How can an antibody grip a surface where greasy side chains lie among charged ones, beside a strand whose backbone offers hydrogen bonds? That is the problem posed by this site on a dinitrogenase iron-molybdenum cofactor biosynthesis domain-containing protein.

Target sequence: MKIACVVDEENVLAPLQFGSTIFLIDSETKQIEEYENPGFGSMHGGREMAMAAILSLKPDIFIVTPNSLCPGSYSMSLGNVKYAVMDEVNISDVIKNIDKIEKSAVSELEPIMYRE

Starting antibody Fv: VH: EVQLVESGGGLVQPGGSLRLSCAASGFKFIVHVMNWVRQAPGKGLEWVGEIKGEFQDYTTHYAESVKGRFTISRDDSKNSLYLQMNSLKTEDTAVYYCARLPSRQVIVPRPDGDNGPWGQGTTVTVSS VL: DIVMTQTPLSLSVTPGQPASISCKSSQSLLASDGKTLLNWVLQKPGQSPQRLIYEVSNRYSGVPDRFSGSGSGTDFTLKISRVEAEDVGVYYCMQHYSLPTFGQGTKLEIK

Backbone model:
Amino acid sequence: MKIACVVDEENVLAPLQFGSTIFLIDSETKQIEEYENPGFGSMHGGREMAMAAILSLKPDIFIVTPNSLCPGSYSMSLGNVKYAVMDEVNISDVIKNIDKIEKSAVSELEPIMYRE
Amino acid sequence: EVQLVESGGGLVQPGGSLRLSCAASGFKFIVHVMNWVRQAPGKGLEWVGEIKGEFQDYTTHYAESVKGRFTISRDDSKNSLYLQMNSLKTEDTAVYYCARLPSRQVIVPRPDGDNGPWGQGTTVTVSS
Amino acid sequence: DIVMTQTPLSLSVTPGQPASISCKSSQSLLASDGKTLLNWVLQKPGQSPQRLIYEVSNRYSGVPDRFSGSGSGTDFTLKISRVEAEDVGVYYCMQHYSLPTFGQGTKLEIK
């Protein structure tokens, strides 16, 4: 499976508009792809720009933190990825928990996860 | 800016040991495969070994010429790479470089964005 | 191990003239994703190696367009269309299809 997430400069999971880096993690091949996040530092539509970039990578799972999605970015991703809800942990903790992330992924989120 | 700074080189007798360090900054060290490359005086570049990131279980590989004598390790909390060299031979005399080489395990689609993936090198001399 | 063989090992060029360096691998460097995992590295006198070209023909940022790479499979070429004094150094091909290996190097000098 391919798992996408956004991290900040400290390698911590971050909201879509506040992380400088997109990681694409392939759990089968053990490959990692590293991209600049085009939504980082954007005054308008940063979450949608970030989500568009993530969706172009065709991940199976997006790791979401509580303040990452808005209604727009959720609408873009719904039906195209599954979601794994996580706290803002270090990328090392994501790597250590890949199996749990894959097993816990859901097709839809509660509204609290994509409010303004 | 990307920086790799090697240290720990020096003069050592055959059969001796030496530990090299490399301090990394300016890139996502924790996910990258890191390499040691050496250059004997007046010779070309020779790959010494690699250590992969945590996602690849920190797997290491070595050139046949150093296998069993050299050990690569890393400390991701310090962004640091290490080379433990044991049972040193005169043919191990070289400048040792720390490098982030292109890798099949970690893909960065942009062609650069850093200031060289190589360090300045540290000199190891193995001589009686 | 994949053996990388460069020719010539030394090259002396009049400024403004072209230069060509050959690199041959002991097996194909074509990966299953269609990428050919062949790179070029330059080491200028007294300096650490620096990246020049990746995936056969793609220049790194800041590399002049007088440098071009070509080839496929096992046969690769680095060309400099018009050699300048700053191009002096040793050129290495390097593969990352498997565990990295370097060619012997080609020393470029100005005559």
């Amino acid at each position: 499976m391919k798992i996408a997430c956004v991290v900040d400069e400290e390698n911590v999971l971050a909201p879509l508009q506040f992380g400088s880096t997109i990681f694409l993690i392939d759990s089968e091949t053990k490959q990692i792809e590293e991209y600049e996040n085009p939504g980082f530092g954007s005054m308008h539509g940063g979450r949608e720009m970030a989500m568009a970039a993530i969706l172009s990578l065709k991940p199976d799972i997006f790791i979401v933190t509580p303040n990452s999605l808005c209604p727009g970015s959720y609408s873009m991703s719904l039906g195209n990825v599954k979601y794994a809800v996580m706290d803002e942990v270090n990328i090392s903790d994501v790597i250590k928990n890949i199996d749990k992330i894959e097993k816990s992924a859901v097709s839809e989120l509660e509204p609290i996860m994509y409010r303004e | 800016e990307v920086q790799l700074v090697e240290s720990g080189g020096g003069l050592v007798q055959p059969g001796g040991s030496l530990r090299l360090s490399c301090a990394a900054s300016g890139f996502k060290f924790i996910v990258h495969v890191m390499n040691w490359v050496r250059q004997a005086p007046g010779k070309g570049l020779e790959w010494v070994g690699e250590i992969k990131g945590e996602f690849q279980d920190y797997t290491t590989h070595y050139a046949e010429s150093v296998k069993g004598r050299f050990t690569i390790s890393r400390d991701d909390s310090k962004n640091s790479l290490y080379l433990q060299m044991n049972s040193l031979k005169t043919e191990d005399t070289a400048v040792y470089y720390c490098a982030r080489l292109p890798s099949r395990q970690v893909i960065v689609p942009r062609p650069d964005g850093d200031n060289g993936p190589w360090g300045q090198g540290t000199t190891v001399t193995v001589s009686s | 191990d994949i053996v990388m063989t460069q020719t010539p090992l030394s090259l002396s060029v009049t400024p403004g003239q072209p230069a060509s360096i050959s690199c041959k691998s002991s097996q194909s460097l074509l990966a299953s994703d269609g990428k050919t995992l062949l790179n070029w590295v330059l080491q200028k006198p007294g300096q650490s190696p620096q990246r020049l070209i990746y995936e056969v023909s793609n220049r790194y940022s800041g590399v002049p367009d007088r440098f071009s790479g070509s080839g496929s499979g096992t046969d690769f070429t680095l060309k400099i269309s018009r050699v300048e004094a700053e191009d002096v150094g040793v050129y290495y091909c390097m593969q990352h299809y498997s565990l990295p290996t370097f060619g012997q190097g080609t020393k470029l000098e100005i005559k």

HC and LC mark the antibody's heavy and light chains, each numbered sequentially; unmarked residues belong to the target. All structures and outcomes here are computed, not measured. Each round alters the template, the best design so far.

## Round 1

Problem: HC Lys28 hydrogen-bonds to Asn11 and the Asp8 backbone, and touches Thr21, Phe23 and Glu34. What does HC Lys28 to Ile do?

Solution: The prediction comes out about level, so the template stays. Isoleucine rests against Asn11, Thr21 and Phe23 without either hydrogen bond, suggesting those bonds are dispensable.

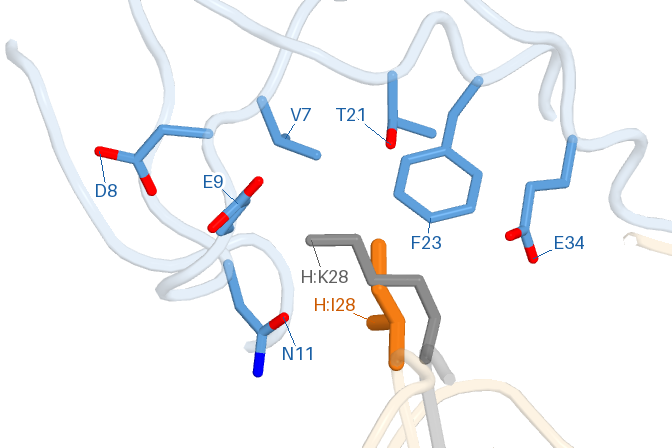
HC Lys28 to Ile near Asn11, Thr21 and Phe23, with the old side chain gray, the new orange and target residues blue. Here and below, any dashes link polar atoms that lie close in one sampled model; the discussion ignores those that don't recur across predictions.

## Round 2

Problem: HC Glu54 hydrogen-bonds to Ser92 and salt-bridges Lys96, while HC Phe55 lies against Ile25, Asp26, Lys30, Ile32 and Ile95. How do HC Glu54 to Ser and HC Phe55 to Gln fare?

Solution: They come out far behind in the prediction, with no reliable placement on the target. A polar amide probably suits the isoleucine cluster poorly, though either substitution could be responsible.

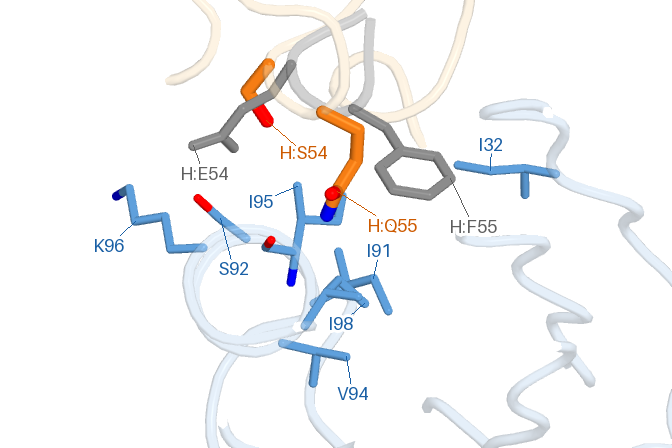
HC Glu54 to Ser and HC Phe55 to Gln, overlaid on the template's pose near Ile32, Ile95 and Lys96.

## Round 3

Problem: What about HC Glu54 to Leu alone, removing the carboxylate that engages Ser92 and Lys96?

Solution: It roughly ties with the template and is not kept. Leucine touches Ser92, Ile95 and Lys96, so nonpolar contact may offset the lost polar bonds.

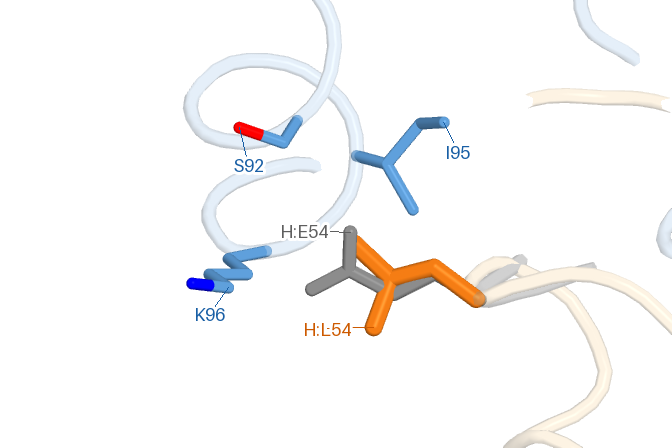
HC Glu54 to Leu beside Ser92, Ile95 and Lys96.

## Round 4

Problem: HC Val31 touches Phe23 and Ile32; HC Ile107 touches Glu33 and pairs its backbone with Ile32 and Glu34. What follows from HC Val31 to Trp and HC Ile107 to Ser?

Solution: The prediction puts this variant far behind and yields no trustworthy complex. Tryptophan may be too bulky, or serine may support the strand pairing poorly.

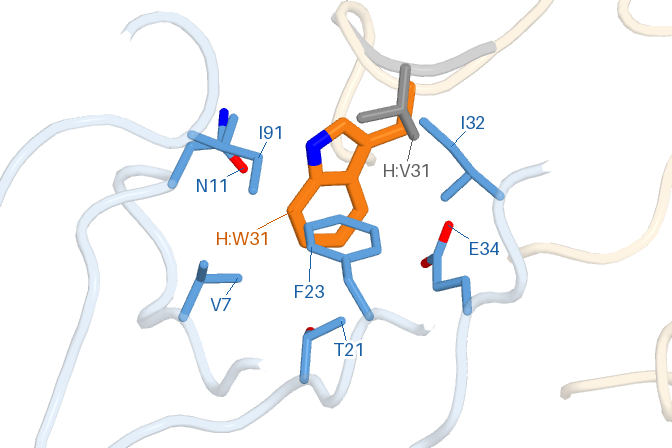
HC Val31 to Trp, overlaid on the template's pose near Phe23 and Ile32.

## Round 5

Problem: HC Pro109 leans on Tyr35, and LC Leu99 has no lasting target contact. What happens with HC Pro109 to Tyr and LC Leu99 to Pro?

Solution: The pair comes out ahead and enters the template. HC Tyr109 touches Glu33 and Tyr35 and bonds backbone to backbone with Glu34, while HC Arg110 gains a hydrogen bond to Thr21. The backbone NH that proline lacks may help, but neither substitution is tested alone.

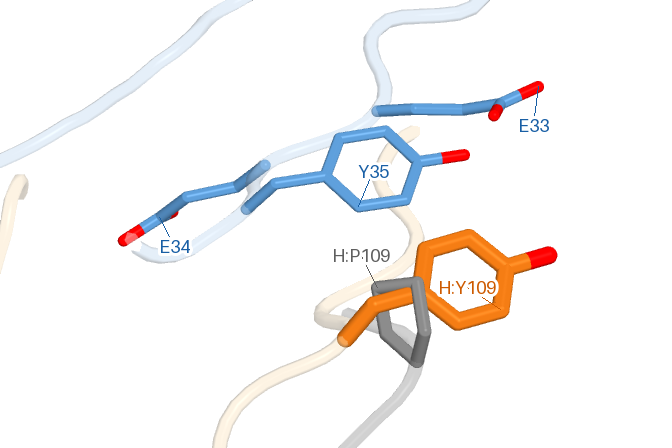
HC Pro109 to Tyr beside Glu33, Glu34 and Tyr35.

## Round 6

Problem: HC Gln105 pairs its backbone with Ile32, and HC Tyr109 covers Glu33 and Tyr35. Where do HC Gln105 to Tyr and HC Tyr109 to Leu land?

Solution: They land behind in the prediction. The backbone bonds persist, but HC Leu109 misses Glu33, which HC Ile107 now touches. The cost could lie there or with the new tyrosine.

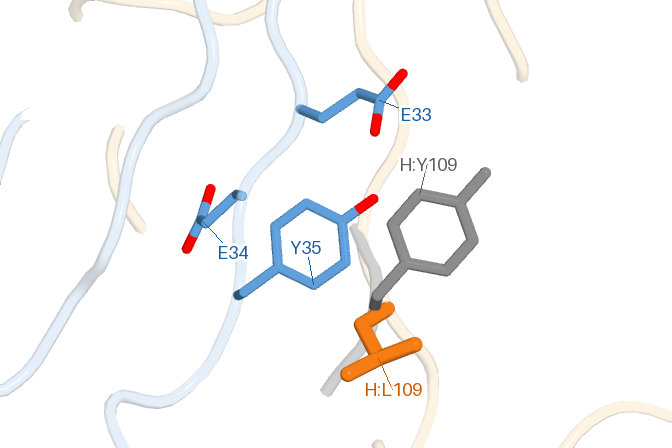
HC Tyr109 to Leu beside Glu33, Glu34 and Tyr35.

## Round 7

Problem: HC Val106 only grazes Ile32, while HC Ile107 touches Gln31 and pairs with the strand. What comes of HC Val106 to Tyr and HC Ile107 to Tyr?

Solution: The variant falls far behind. HC Tyr106 reaches Phe23 and Ile32 and hydrogen-bonds to Glu34, but HC His32 loses its own bond to Glu34, and HC Tyr107 leaves Gln31. The rings may disturb their neighbors.

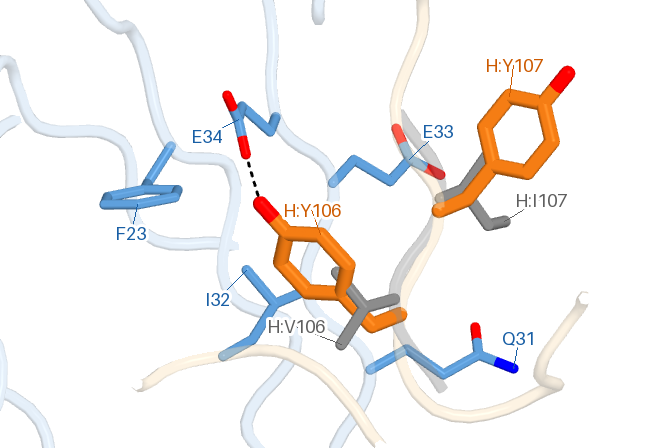
HC Val106 to Tyr and HC Ile107 to Tyr near Phe23, Ile32 and Glu34.

## Round 8

Problem: HC Gln105 and HC Tyr109 bond to the backbones of Ile32 and Glu34, respectively. How do HC Gln105 to Asp and HC Tyr109 to Pro compare?

Solution: They come out about even, leaving the template unchanged. Aspartate keeps its backbone bond, proline cannot, and HC Arg110 loses its polar links to Thr21 and Glu34. The contacts do not explain the tie, which cautions against crediting HC Tyr109 alone for round 5.

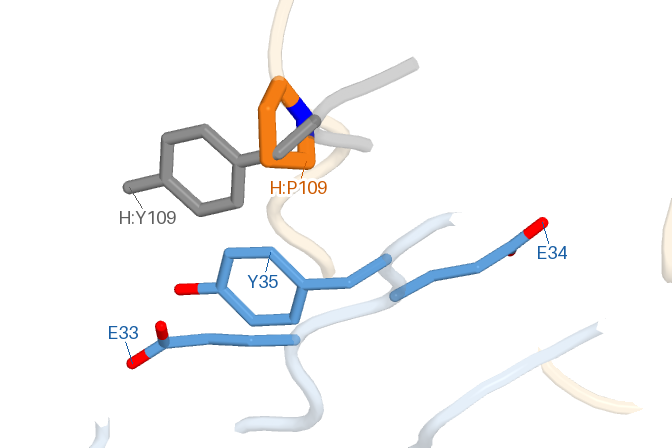
HC Tyr109 to Pro beside Glu33, Glu34 and Tyr35.

## Round 9

Problem: HC Val31 meets Phe23 and Ile32, and HC Val106 just brushes Ile32. What do HC Val31 to Ala and HC Val106 to Ile bring?

Solution: In the prediction they finish far behind. HC Ile106 now contacts Ile32, but HC Ala31 retains only Phe23. Alanine may leave a gap, although crowding by isoleucine is also possible.

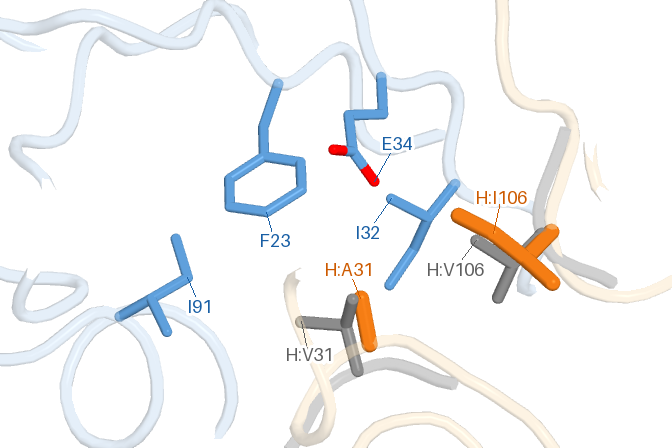
HC Val31 to Ala and HC Val106 to Ile near Phe23 and Ile32.

## Round 10

Problem: HC Phe55 sits among Ile25, Asp26, Lys30, Ile32 and Ile95. What is the effect of HC Phe55 to Leu?

Solution: It comes out ahead and becomes the template. Leucine keeps every partner except Asp26, while HC Val106 settles against Ile32 and HC Ile107 against Glu33. A smaller hydrophobic group may let the neighboring loop seat more closely.

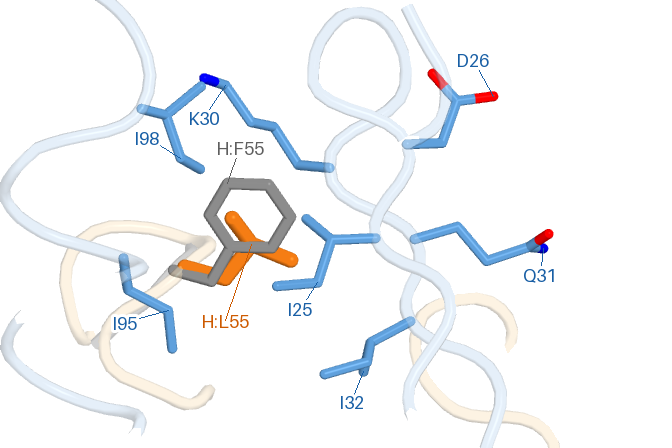
HC Phe55 to Leu among Ile25, Lys30, Ile32 and Ile95.

## Round 11

Problem: HC Val106 now rests on Ile32. How does HC Val106 to Tyr do by itself?

Solution: It comes out far behind, despite reaching Phe23 and hydrogen-bonding to Glu34. HC Ile107 loses Gln31, suggesting that the ring displaces the loop. More contacts need not mean stronger predicted binding.

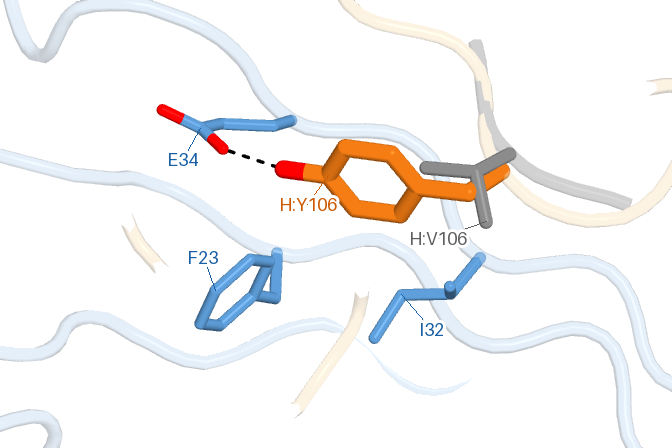
HC Val106 to Tyr near Phe23, Ile32 and Glu34.

## Round 12

Problem: HC Leu55 contacts Ile25, Lys30, Ile32 and Ile95. What does HC Leu55 to Glu change?

Solution: The design drops far behind, with no dependable docking predicted. Burying a charge among isoleucines is probably too costly, even with Lys30 nearby.

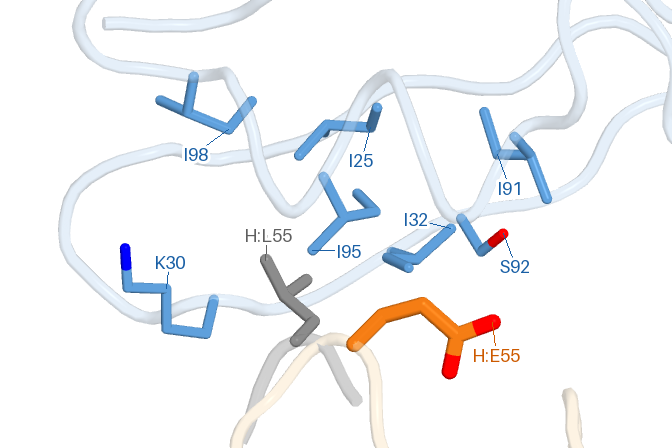
HC Leu55 to Glu near Ile25, Lys30, Ile32 and Ile95.

## Round 13

Problem: HC Gln56 hydrogen-bonds to the Lys30 backbone, and the backbone of HC Arg104 bonds to Gln31. What about HC Gln56 to Tyr with HC Arg104 to Tyr?

Solution: This pair trails far behind. Both bonds survive and HC Tyr56 leans on Lys30, but HC Leu55 loses Ile25 and HC Ile107 loses Glu33. One or both rings may shift the fit.

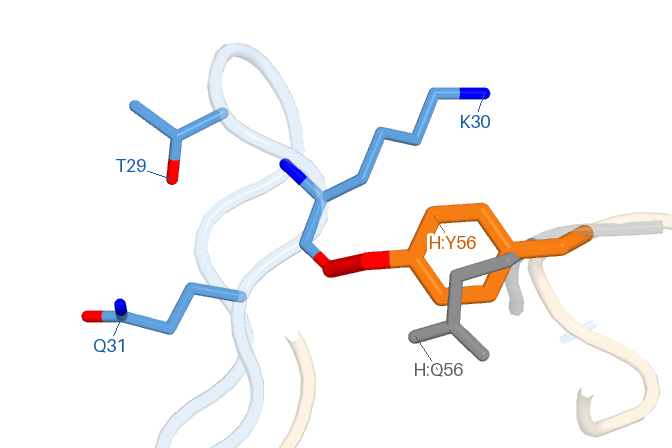
HC Gln56 to Tyr beside Thr29, Lys30 and Gln31.

## Round 14

Problem: HC Gln105 and HC Ile107 pair with the strand, the latter also touching Gln31 and Glu33. How do HC Gln105 to Ile and HC Ile107 to Leu fare?

Solution: The prediction is essentially unchanged, and the template stands. Those contacts remain and HC Pro111 meets Glu36. Bonding through the backbone probably allows some freedom of side chain.

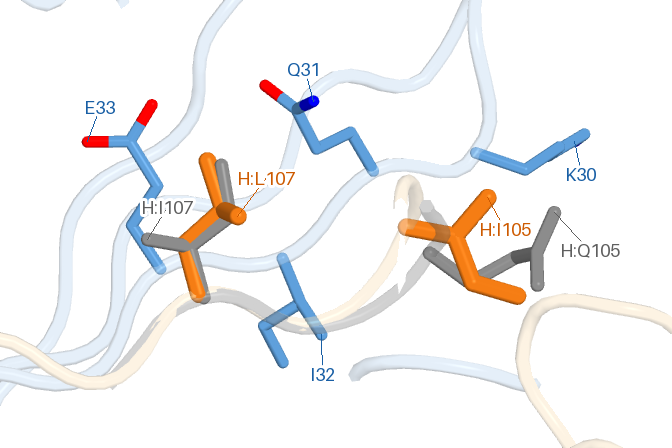
HC Gln105 to Ile and HC Ile107 to Leu along Gln31, Ile32 and Glu33.

## Round 15

Problem: HC Val106 touches Ile32; HC Arg110 hydrogen-bonds to Thr21, salt-bridges Glu34 and touches Glu36. What results from HC Val106 to Arg and HC Arg110 to Trp?

Solution: Together they come out far behind. HC Arg106 hardly reaches Ile32, HC Trp110 holds no stable contact, and HC Ile107 loses its backbone bond to Ile32. Weakened strand pairing and the lost salt bridge may both contribute.

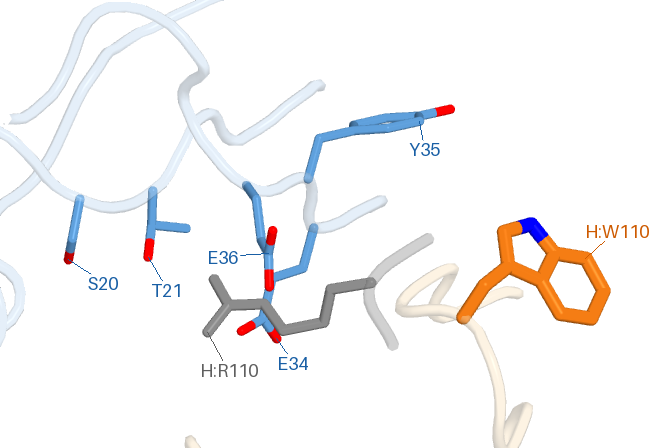
HC Arg110 to Trp near Thr21, Glu34 and Glu36.

## Round 16

Problem: HC Val31 touches Phe23 and Ile32, while HC Gly116 has no consistent target contact. What happens with HC Val31 to Ile and HC Gly116 to Ser?

Solution: The prediction places them ahead, and both are kept. HC Ile31 has the same partners, and HC Ser116 gains none. Isoleucine may fill the patch better, though an indirect effect of serine remains possible.

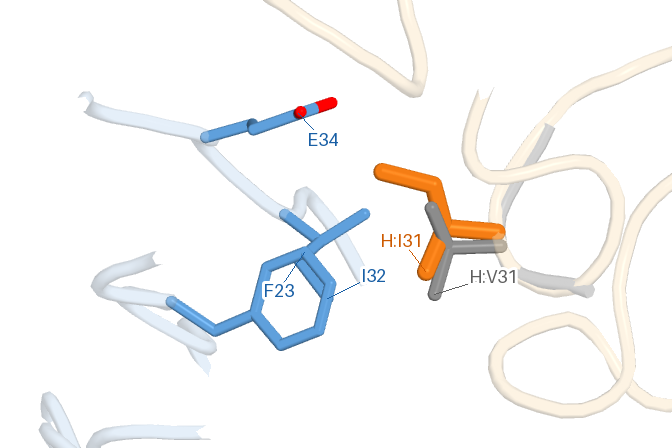
HC Val31 to Ile beside Phe23, Ile32 and Glu34.

## What the target wants

The best design comes out far ahead of the start in the prediction. It carries HC Val31 to Ile, HC Phe55 to Leu, HC Pro109 to Tyr, HC Gly116 to Ser and LC Leu99 to Pro.

Final sequence: VH: EVQLVESGGGLVQPGGSLRLSCAASGFKFIIHVMNWVRQAPGKGLEWVGEIKGELQDYTTHYAESVKGRFTISRDDSKNSLYLQMNSLKTEDTAVYYCARLPSRQVIVYRPDGDNSPWGQGTTVTVSS VL: DIVMTQTPLSLSVTPGQPASISCKSSQSLLASDGKTLLNWVLQKPGQSPQRLIYEVSNRYSGVPDRFSGSGSGTDFTLKISRVEAEDVGVYYCMQHYSPPTFGQGTKLEIK

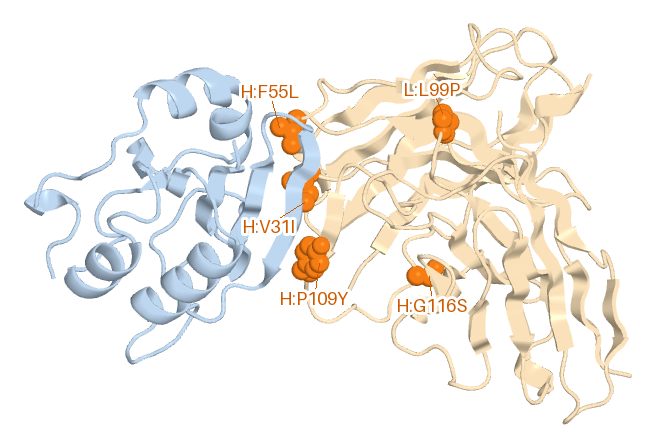
The final complex, with the target pale blue, the antibody pale orange and substituted side chains as orange spheres.

The heavy chain carries the modelled interface. The predictions favor medium-sized hydrophobic side chains: HC Leu55 among Ile25, Ile32 and Ile95, probably HC Ile31 against Phe23 and Ile32, and a compact HC Val106 beside Ile32.

The favored design also pairs the backbones of HC Gln105, HC Ile107 and HC Tyr109 with Ile32 and Glu34, and sets positive HC Arg110 by Glu34 and Glu36. Some polar contacts appear negotiable, since aliphatic replacements for HC Lys28 and HC Glu54 change little.

The clearest things to avoid are a negative charge at HC position 55 and a bulky ring at HC position 106. Very large or very small residues at HC position 31, and tyrosines at HC positions 56 and 104, also look unfavorable, though that evidence comes only from paired substitutions.